# Substitutions in a nanobody directed at RuvC

The binder covers a largely helical surface of the bacterial crossover junction endodeoxyribonuclease RuvC, where hydrophobic side chains lie among polar residues and short loops. It is a 120-residue nanobody (VHH), numbered sequentially along its chain like the target, with no antibody numbering scheme. All structures and effects on binding described here are computed, and none comes from a laboratory test.

Target sequence: MSKQEIIVGIDPGSKTTGYAFLSVEHKKVKPLAYGVIKNSPRMTLAKRITLLYQELNKLIVEFQPTIASIEKIFYAKNVRSLVSLGEARGVLLLALEQAQIPIYEYSAREVKKAVVGNGNASKQQVQYMVKSIMRIKDEELQFDIADAIAIALCHVNKLQYV

Starting binder sequence: EVQLAESGGGLVEPGGSLRLSCAASGRTDGIILMGWGRQAPGKQRELVATITDDDRTFYVDSVKGRFTISRDNAKNTVYLQMNSLKPEDTAVYYCNALTRTSSGQLEFSWGQGTQVTVSS

Each variant is built from and compared with the current lead, initially the starting design. Substitutions always refer to the binder.

## L98Y+F108N

After L98Y+F108N, the binder is predicted to hold the target more loosely than the current lead does. In the lead's CDR3, L98 rests on target I133, and F108 covers target V115, V116, G117 and M129. The variant enlarges the first side chain and makes the second small and polar. It has no reliable pose, so neither change can be singled out.

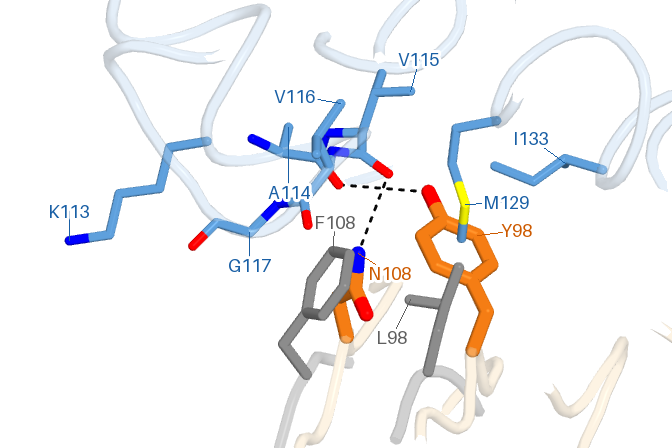
F108N and L98Y near target V115, V116, M129 and I133, with old side chains in gray, new ones in orange and target residues in blue. Dashes in these pictures mark polar contacts in a single prediction; a bond that most other predictions lack is treated as absent in the text.

## L33V+F108L

It would seem that L33V+F108L leaves predicted affinity far lower. L33 in CDR1 and F108 both lie against target M129 in the lead. Shortening both could loosen the packing there, although the new contacts cannot be placed with confidence.

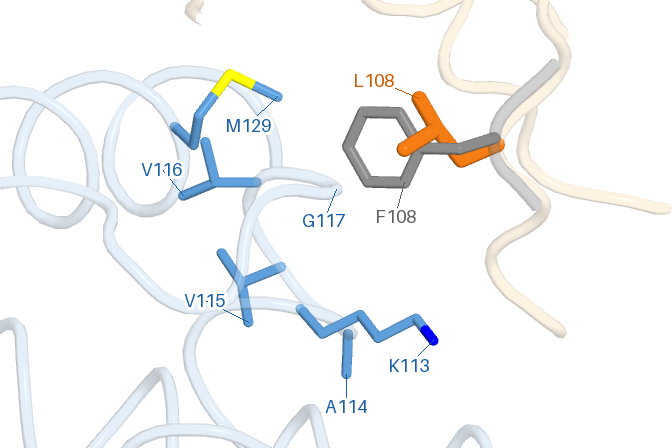
F108L beside target V115, V116, G117 and M129.

## L106Q+F108I

L106Q+F108I greatly weakens predicted affinity. L106 in CDR3 packs against target I133 and hydrogen-bonds through its backbone to target N157. Glutamine could keep that bond but is probably a poorer partner for isoleucine. With the F108 ring also removed and the pose uncertain, the cause remains open.

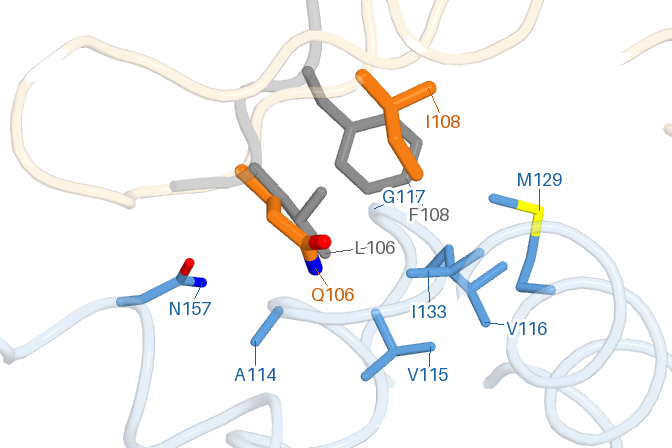
F108I and L106Q with target V115, V116, M129, I133 and N157.

## S103G+F108I

The modelled effect of S103G+F108I on binding is unfavorable. S103 in CDR3 only grazes target K27 and Y161, so glycine forfeits little contact but may make the loop more flexible. Isoleucine again reshapes the side chain facing target V115 and V116. No dependable pose distinguishes these effects.

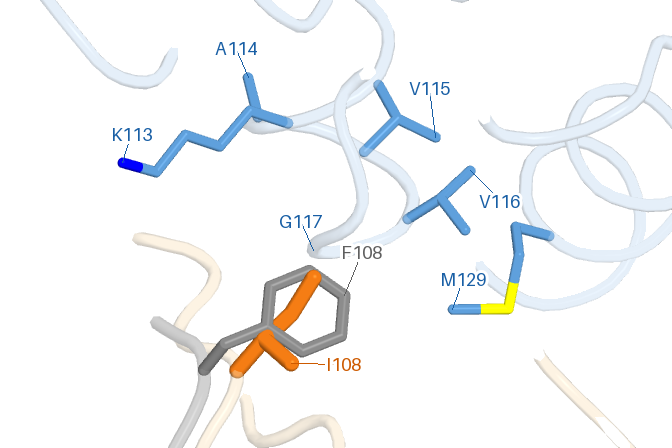
F108I near target V115, V116, G117 and M129.

## R56I+F108R

With R56I+F108R, the binder is expected to hold the target much more loosely than the lead does. R56 in CDR2 hydrogen-bonds to target Y128 through its backbone, which isoleucine could also do. R108 introduces a positive charge where phenylalanine meets a mostly nonpolar patch. This may be costly, but the binding geometry is unresolved.

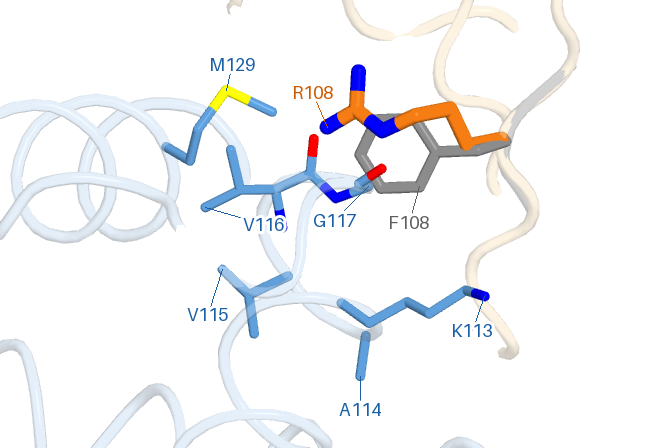
F108R near target K113, V115, V116 and M129, with the variant laid onto the earlier design's pose.

## L98D+G104A

L98D+G104A appears to leave computed affinity lower. Aspartate replaces the leucine on target I133 with a charge that would be costly to bury. Alanine may also restrict CDR3 at G104, which just brushes target V156. Both explanations are inferences, since the variant cannot be positioned reliably.

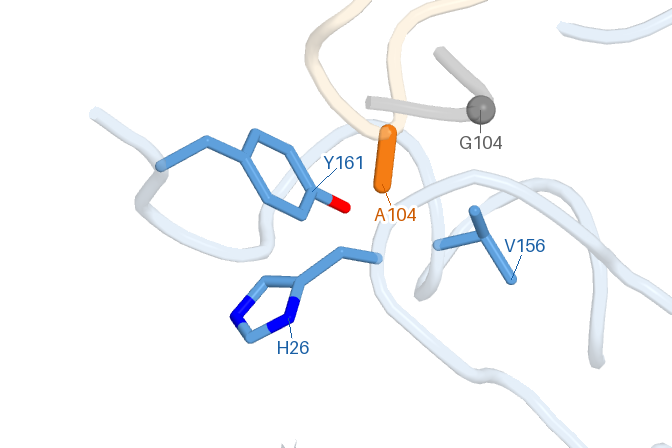
G104A near target H26, V156 and Y161, with the variant superimposed on the earlier design's pose.

## T50Y+Q105Y

T50Y+Q105Y sharply weakens predicted affinity. T50 in CDR2 sits at the fringe of target Y128, while Q105 in CDR3 hydrogen-bonds to the backbone of target N157 and leans on target Y161. The tyrosines may crowd these sites or disrupt that bond, though no trustworthy pose shows either.

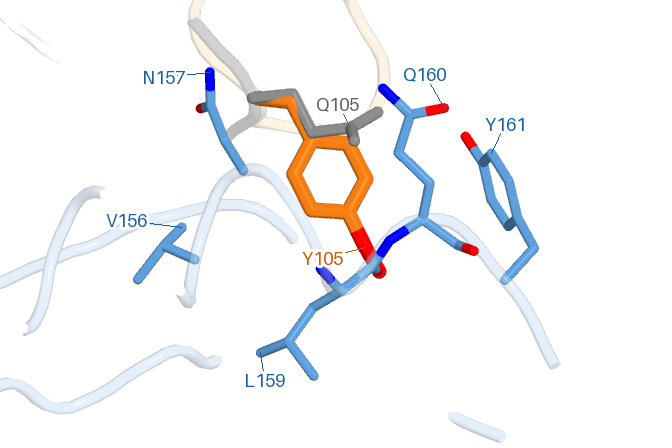
Q105Y with target V156, N157, L159, Q160 and Y161.

## L33E+S102L

For binding, L33E+S102L is modelled as unfavorable. Glutamate puts a charge where L33 meets target M129, a plausible mismatch. Leucine adds hydrophobic bulk at S102 in CDR3, which has only marginal contact with target K27. Where the new side chains settle is uncertain.

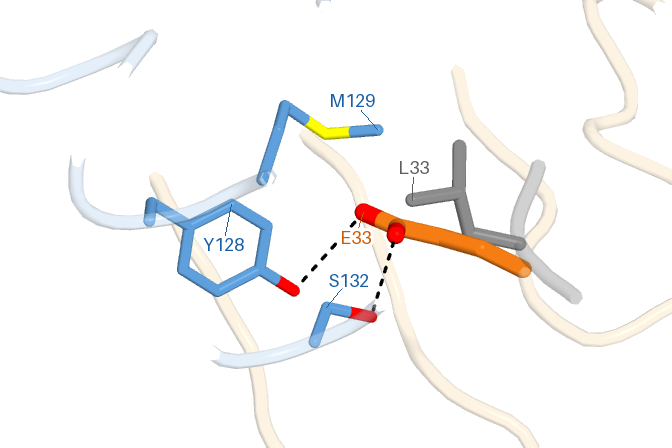
L33E near target Y128, M129 and S132.

## F58H+F108L

After F58H+F108L, the predicted hold on the target is far looser than the lead's. F58 in CDR2 lies across target Q124, Q125 and Y128, a surface that the smaller, more polar histidine may cover less well. The ring over target V115 and V116 is lost at the same time, and no clear pose emerges.

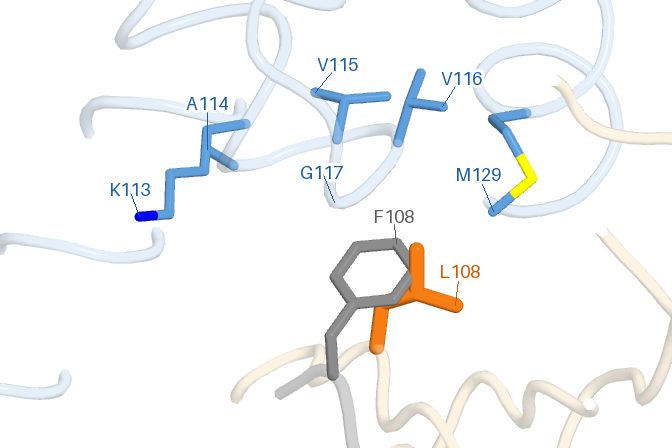
F58H's partner substitution, F108L, beside target V115, V116, G117 and M129.

## F58I+L106I

F58I+L106I would seem to leave predicted affinity lower. Both positions stay hydrophobic, but position 58 loses its flat face against target Y128, and position 106 branches closer to the backbone beside target I133. Shape may therefore matter as well as hydrophobicity, although the variant's placement is doubtful.

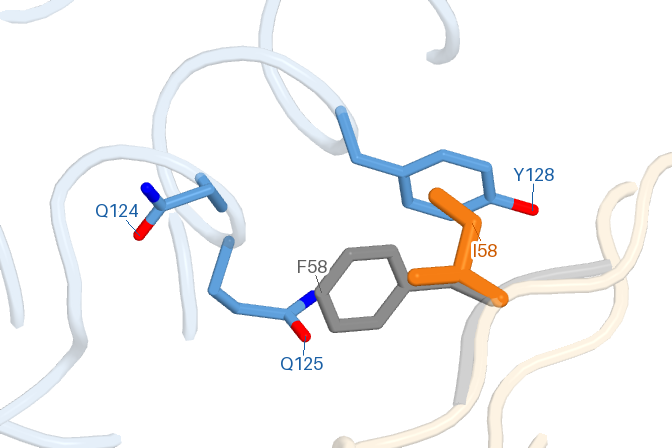
F58I near target Q124, Q125 and Y128, with the variant laid onto the earlier design's pose.

## L33F+S103D

L33F+S103D greatly reduces computed affinity. Phenylalanine may be too bulky for the space L33 occupies against target M129. Aspartate adds a charge at the loop edge near target K27, but without a credible pose there is no evidence of a salt bridge.

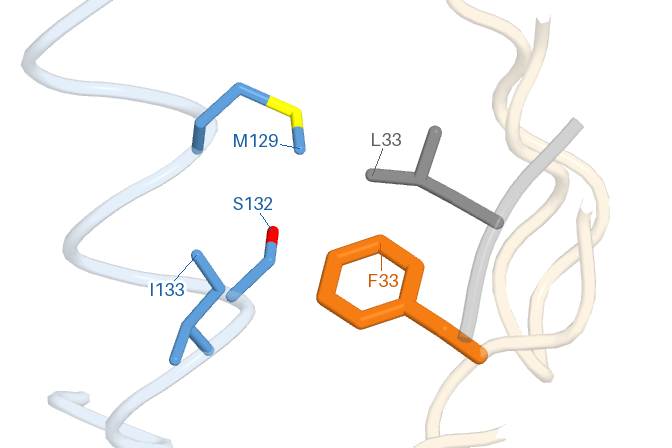
L33F with target M129, S132 and I133.

## F58Q+F108Y

The predicted effect of F58Q+F108Y is strongly unfavorable. Glutamine removes the ring that spans target Q124, Q125 and Y128, while tyrosine adds a hydroxyl at the V115 and V116 patch. The pose is again unreliable. Every replacement of F58 accompanies a predicted loss, which suggests that phenylalanine suits this site, though none is tested alone.

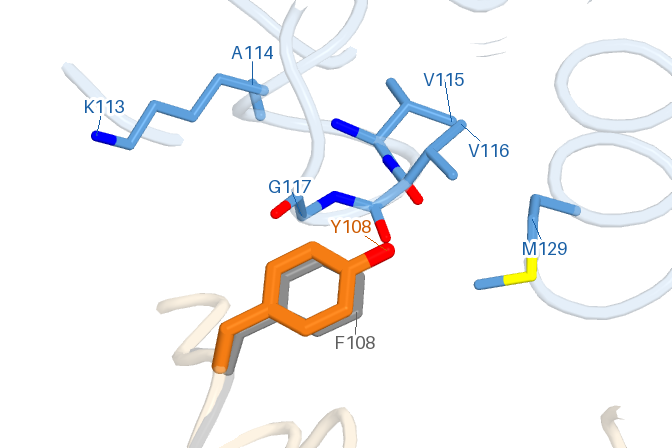
F108Y near target V115, V116, G117 and M129, with the variant overlaid on the earlier design's pose.

## I51F+S103A

With I51F+S103A, the binder is predicted to hold on far more loosely than the lead does. I51 in CDR2 scarcely reaches target Y128, and S103 is similarly peripheral, so the old contacts do not explain the loss, and the new ones are undetermined. Phenylalanine might disturb the nanobody's own packing.

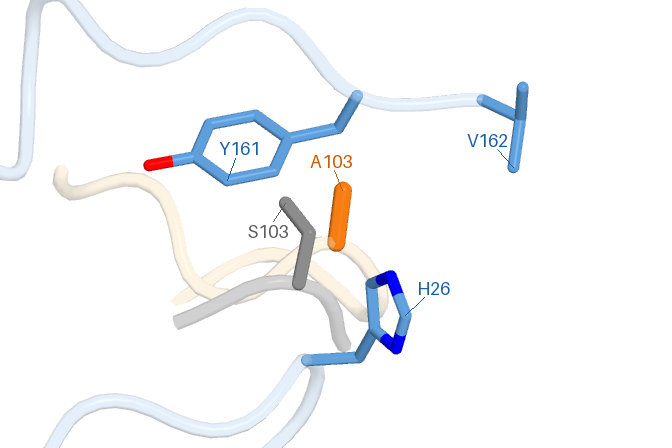
S103A near target H26, Y161 and V162, with the variant laid onto the earlier design's pose.

## R100W+F108N

It would seem that R100W+F108N leaves predicted affinity far higher, and this variant becomes the current lead. R100 in CDR3 hydrogen-bonds to the backbone of target I133, whereas W100 packs against both I133 and target V29. Binder I32 in CDR1 also gains contact with I133. N108 makes no steady contact with the target.

The broad indole plausibly extends the hydrophobic cluster around I133. F108N also occurs in a variant predicted to bind more weakly, which points toward tryptophan as the source of the gain, but no variant isolates it. The F108 contacts are evidently dispensable in this setting.

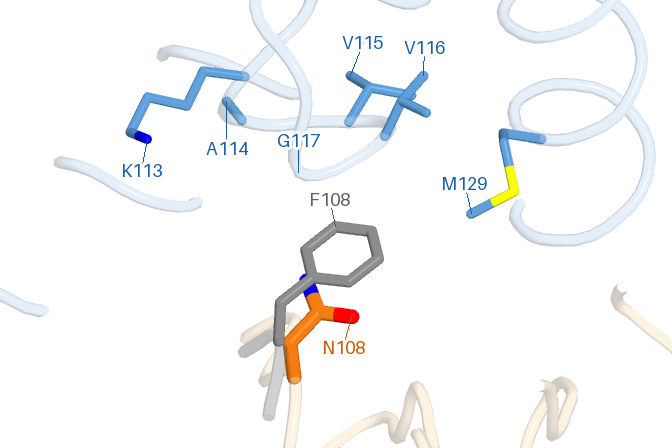
F108N beside target V115, V116, G117 and M129.

## L98M+T101I

L98M+T101I greatly weakens predicted affinity relative to the new lead. Methionine is longer and more flexible than the leucine on target I133 and may fit less snugly. T101 has no persistent target contact, so isoleucine could act through the shape of CDR3. The pose is too uncertain to decide.

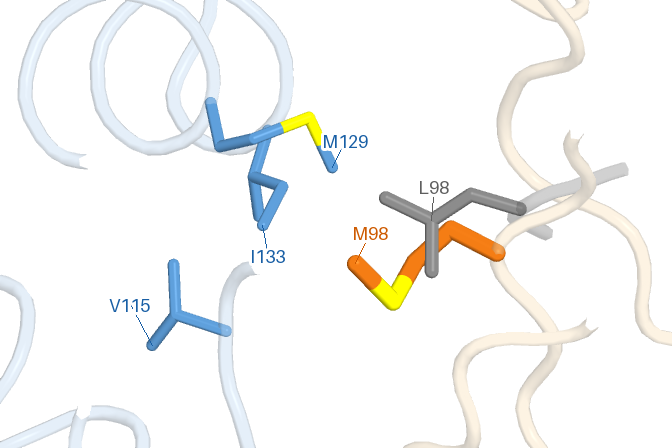
L98M with target V115, M129 and I133.

## L33M+S103T

The modelled effect of L33M+S103T is unfavorable. M33 keeps the contact with target M129, T103 skims target Y161 as well as K27, and binder L106 gains packing against target L153. These contacts do not account for the decline, and an added contact evidently need not improve the prediction.

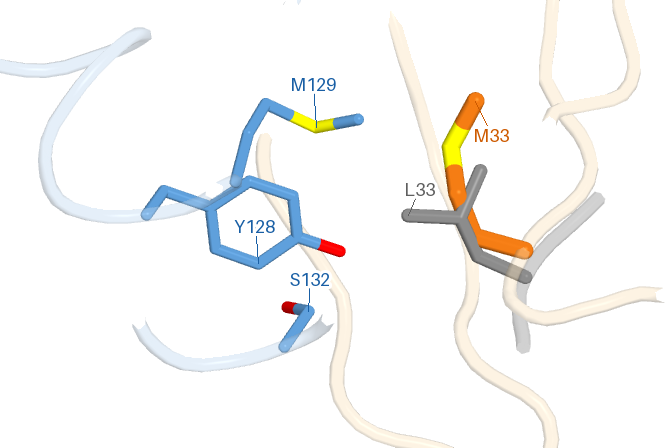
L33M near target Y128, M129 and S132.

## T52I+Q105T

After T52I+Q105T, the expected hold on the target is much looser than the lead's. T52 in CDR2 packs against target Y128, and isoleucine replaces its hydroxyl with more bulk. Q105 only lightly touches target V156, N157, L159 and Q160 in this lead, and threonine shortens its reach. Either change might unsettle the interface, which is no longer modelled with confidence.

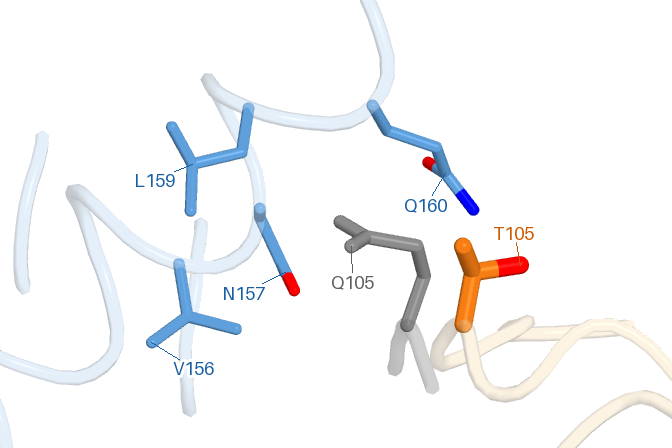
Q105T near target V156, N157, L159 and Q160, with the variant superimposed on the earlier design's pose.

## D53G+R56I

D53G+R56I appears to leave predicted affinity higher, and both substitutions are carried forward. Glycine gives up the salt bridge from D53 in CDR2 to target R135 and makes no lasting contact. I56 retains the backbone hydrogen bond to target Y128.

The contacts do not explain the gain. Glycine may let CDR2 relax, or removing arginine may ease repulsion near target K131 and R135. R56I also accompanies a large predicted loss when paired with F108R, so its own contribution is unknown.

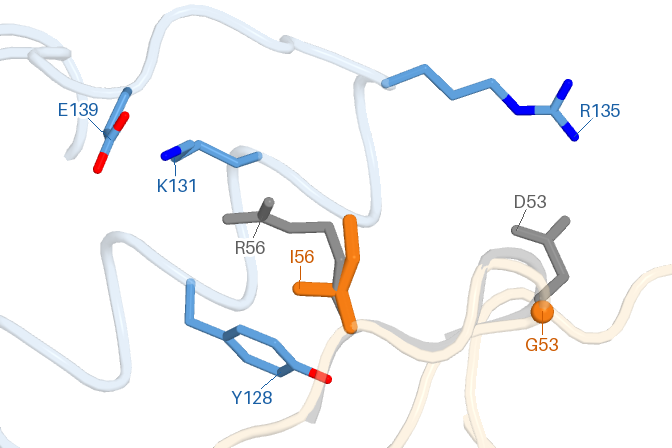
R56I and D53G with target Y128, K131, R135 and E139.

## The resulting design

The best design carries D53G+R56I+R100W+F108N. It is predicted to bind far better than the starting design, and its interface is modelled with confidence.

Final binder sequence: EVQLAESGGGLVEPGGSLRLSCAASGRTDGIILMGWGRQAPGKQRELVATITGDDITFYVDSVKGRFTISRDNAKNTVYLQMNSLKPEDTAVYYCNALTWTSSGQLENSWGQGTQVTVSS

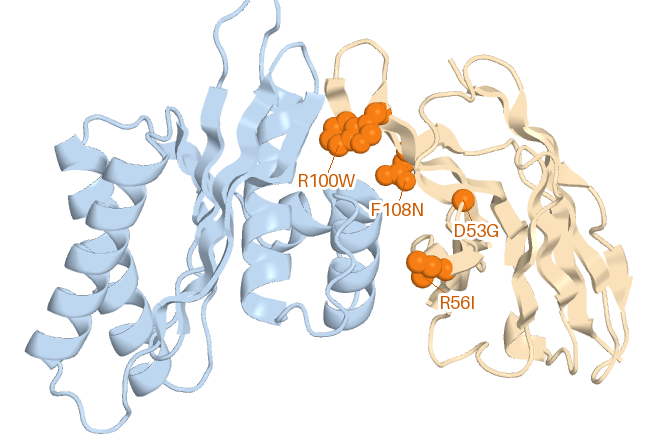
The whole final complex, with the target in pale blue, the binder in pale orange and side chains that differ from the start as orange spheres.

## What the predictions favor on this surface

The predictions favor hydrophobic coverage of target I133 by binder I32, L98, W100 and L106, with the large aromatic side chain at position 100 also reaching target V29. Target Y128 anchors a second cluster. Binder F58 spans it together with target Q124 and Q125, L33 bridges it and target M129, and T50 and the I56 backbone supply hydrogen bonds.

Polar contacts flank these clusters. Binder Q105 and the L106 backbone hydrogen-bond to target N157. In the framework, Q44 bonds to target N120 and the L47 backbone to target Q125, although neither position is varied. The salt bridge to target R135 and the ring at binder position 108 can both be given up in the combinations tested.

The predictions favor keeping leucine at binder positions 33, 98 and 106, phenylalanine at 58, threonine at 50 and 52, and glutamine at 105. They argue against charges at 33 or 98 and extra bulk at 50 to 52, and even conservative hydrophobic exchanges accompany losses. Because every variant pairs substitutions, these preferences for individual positions remain inferences.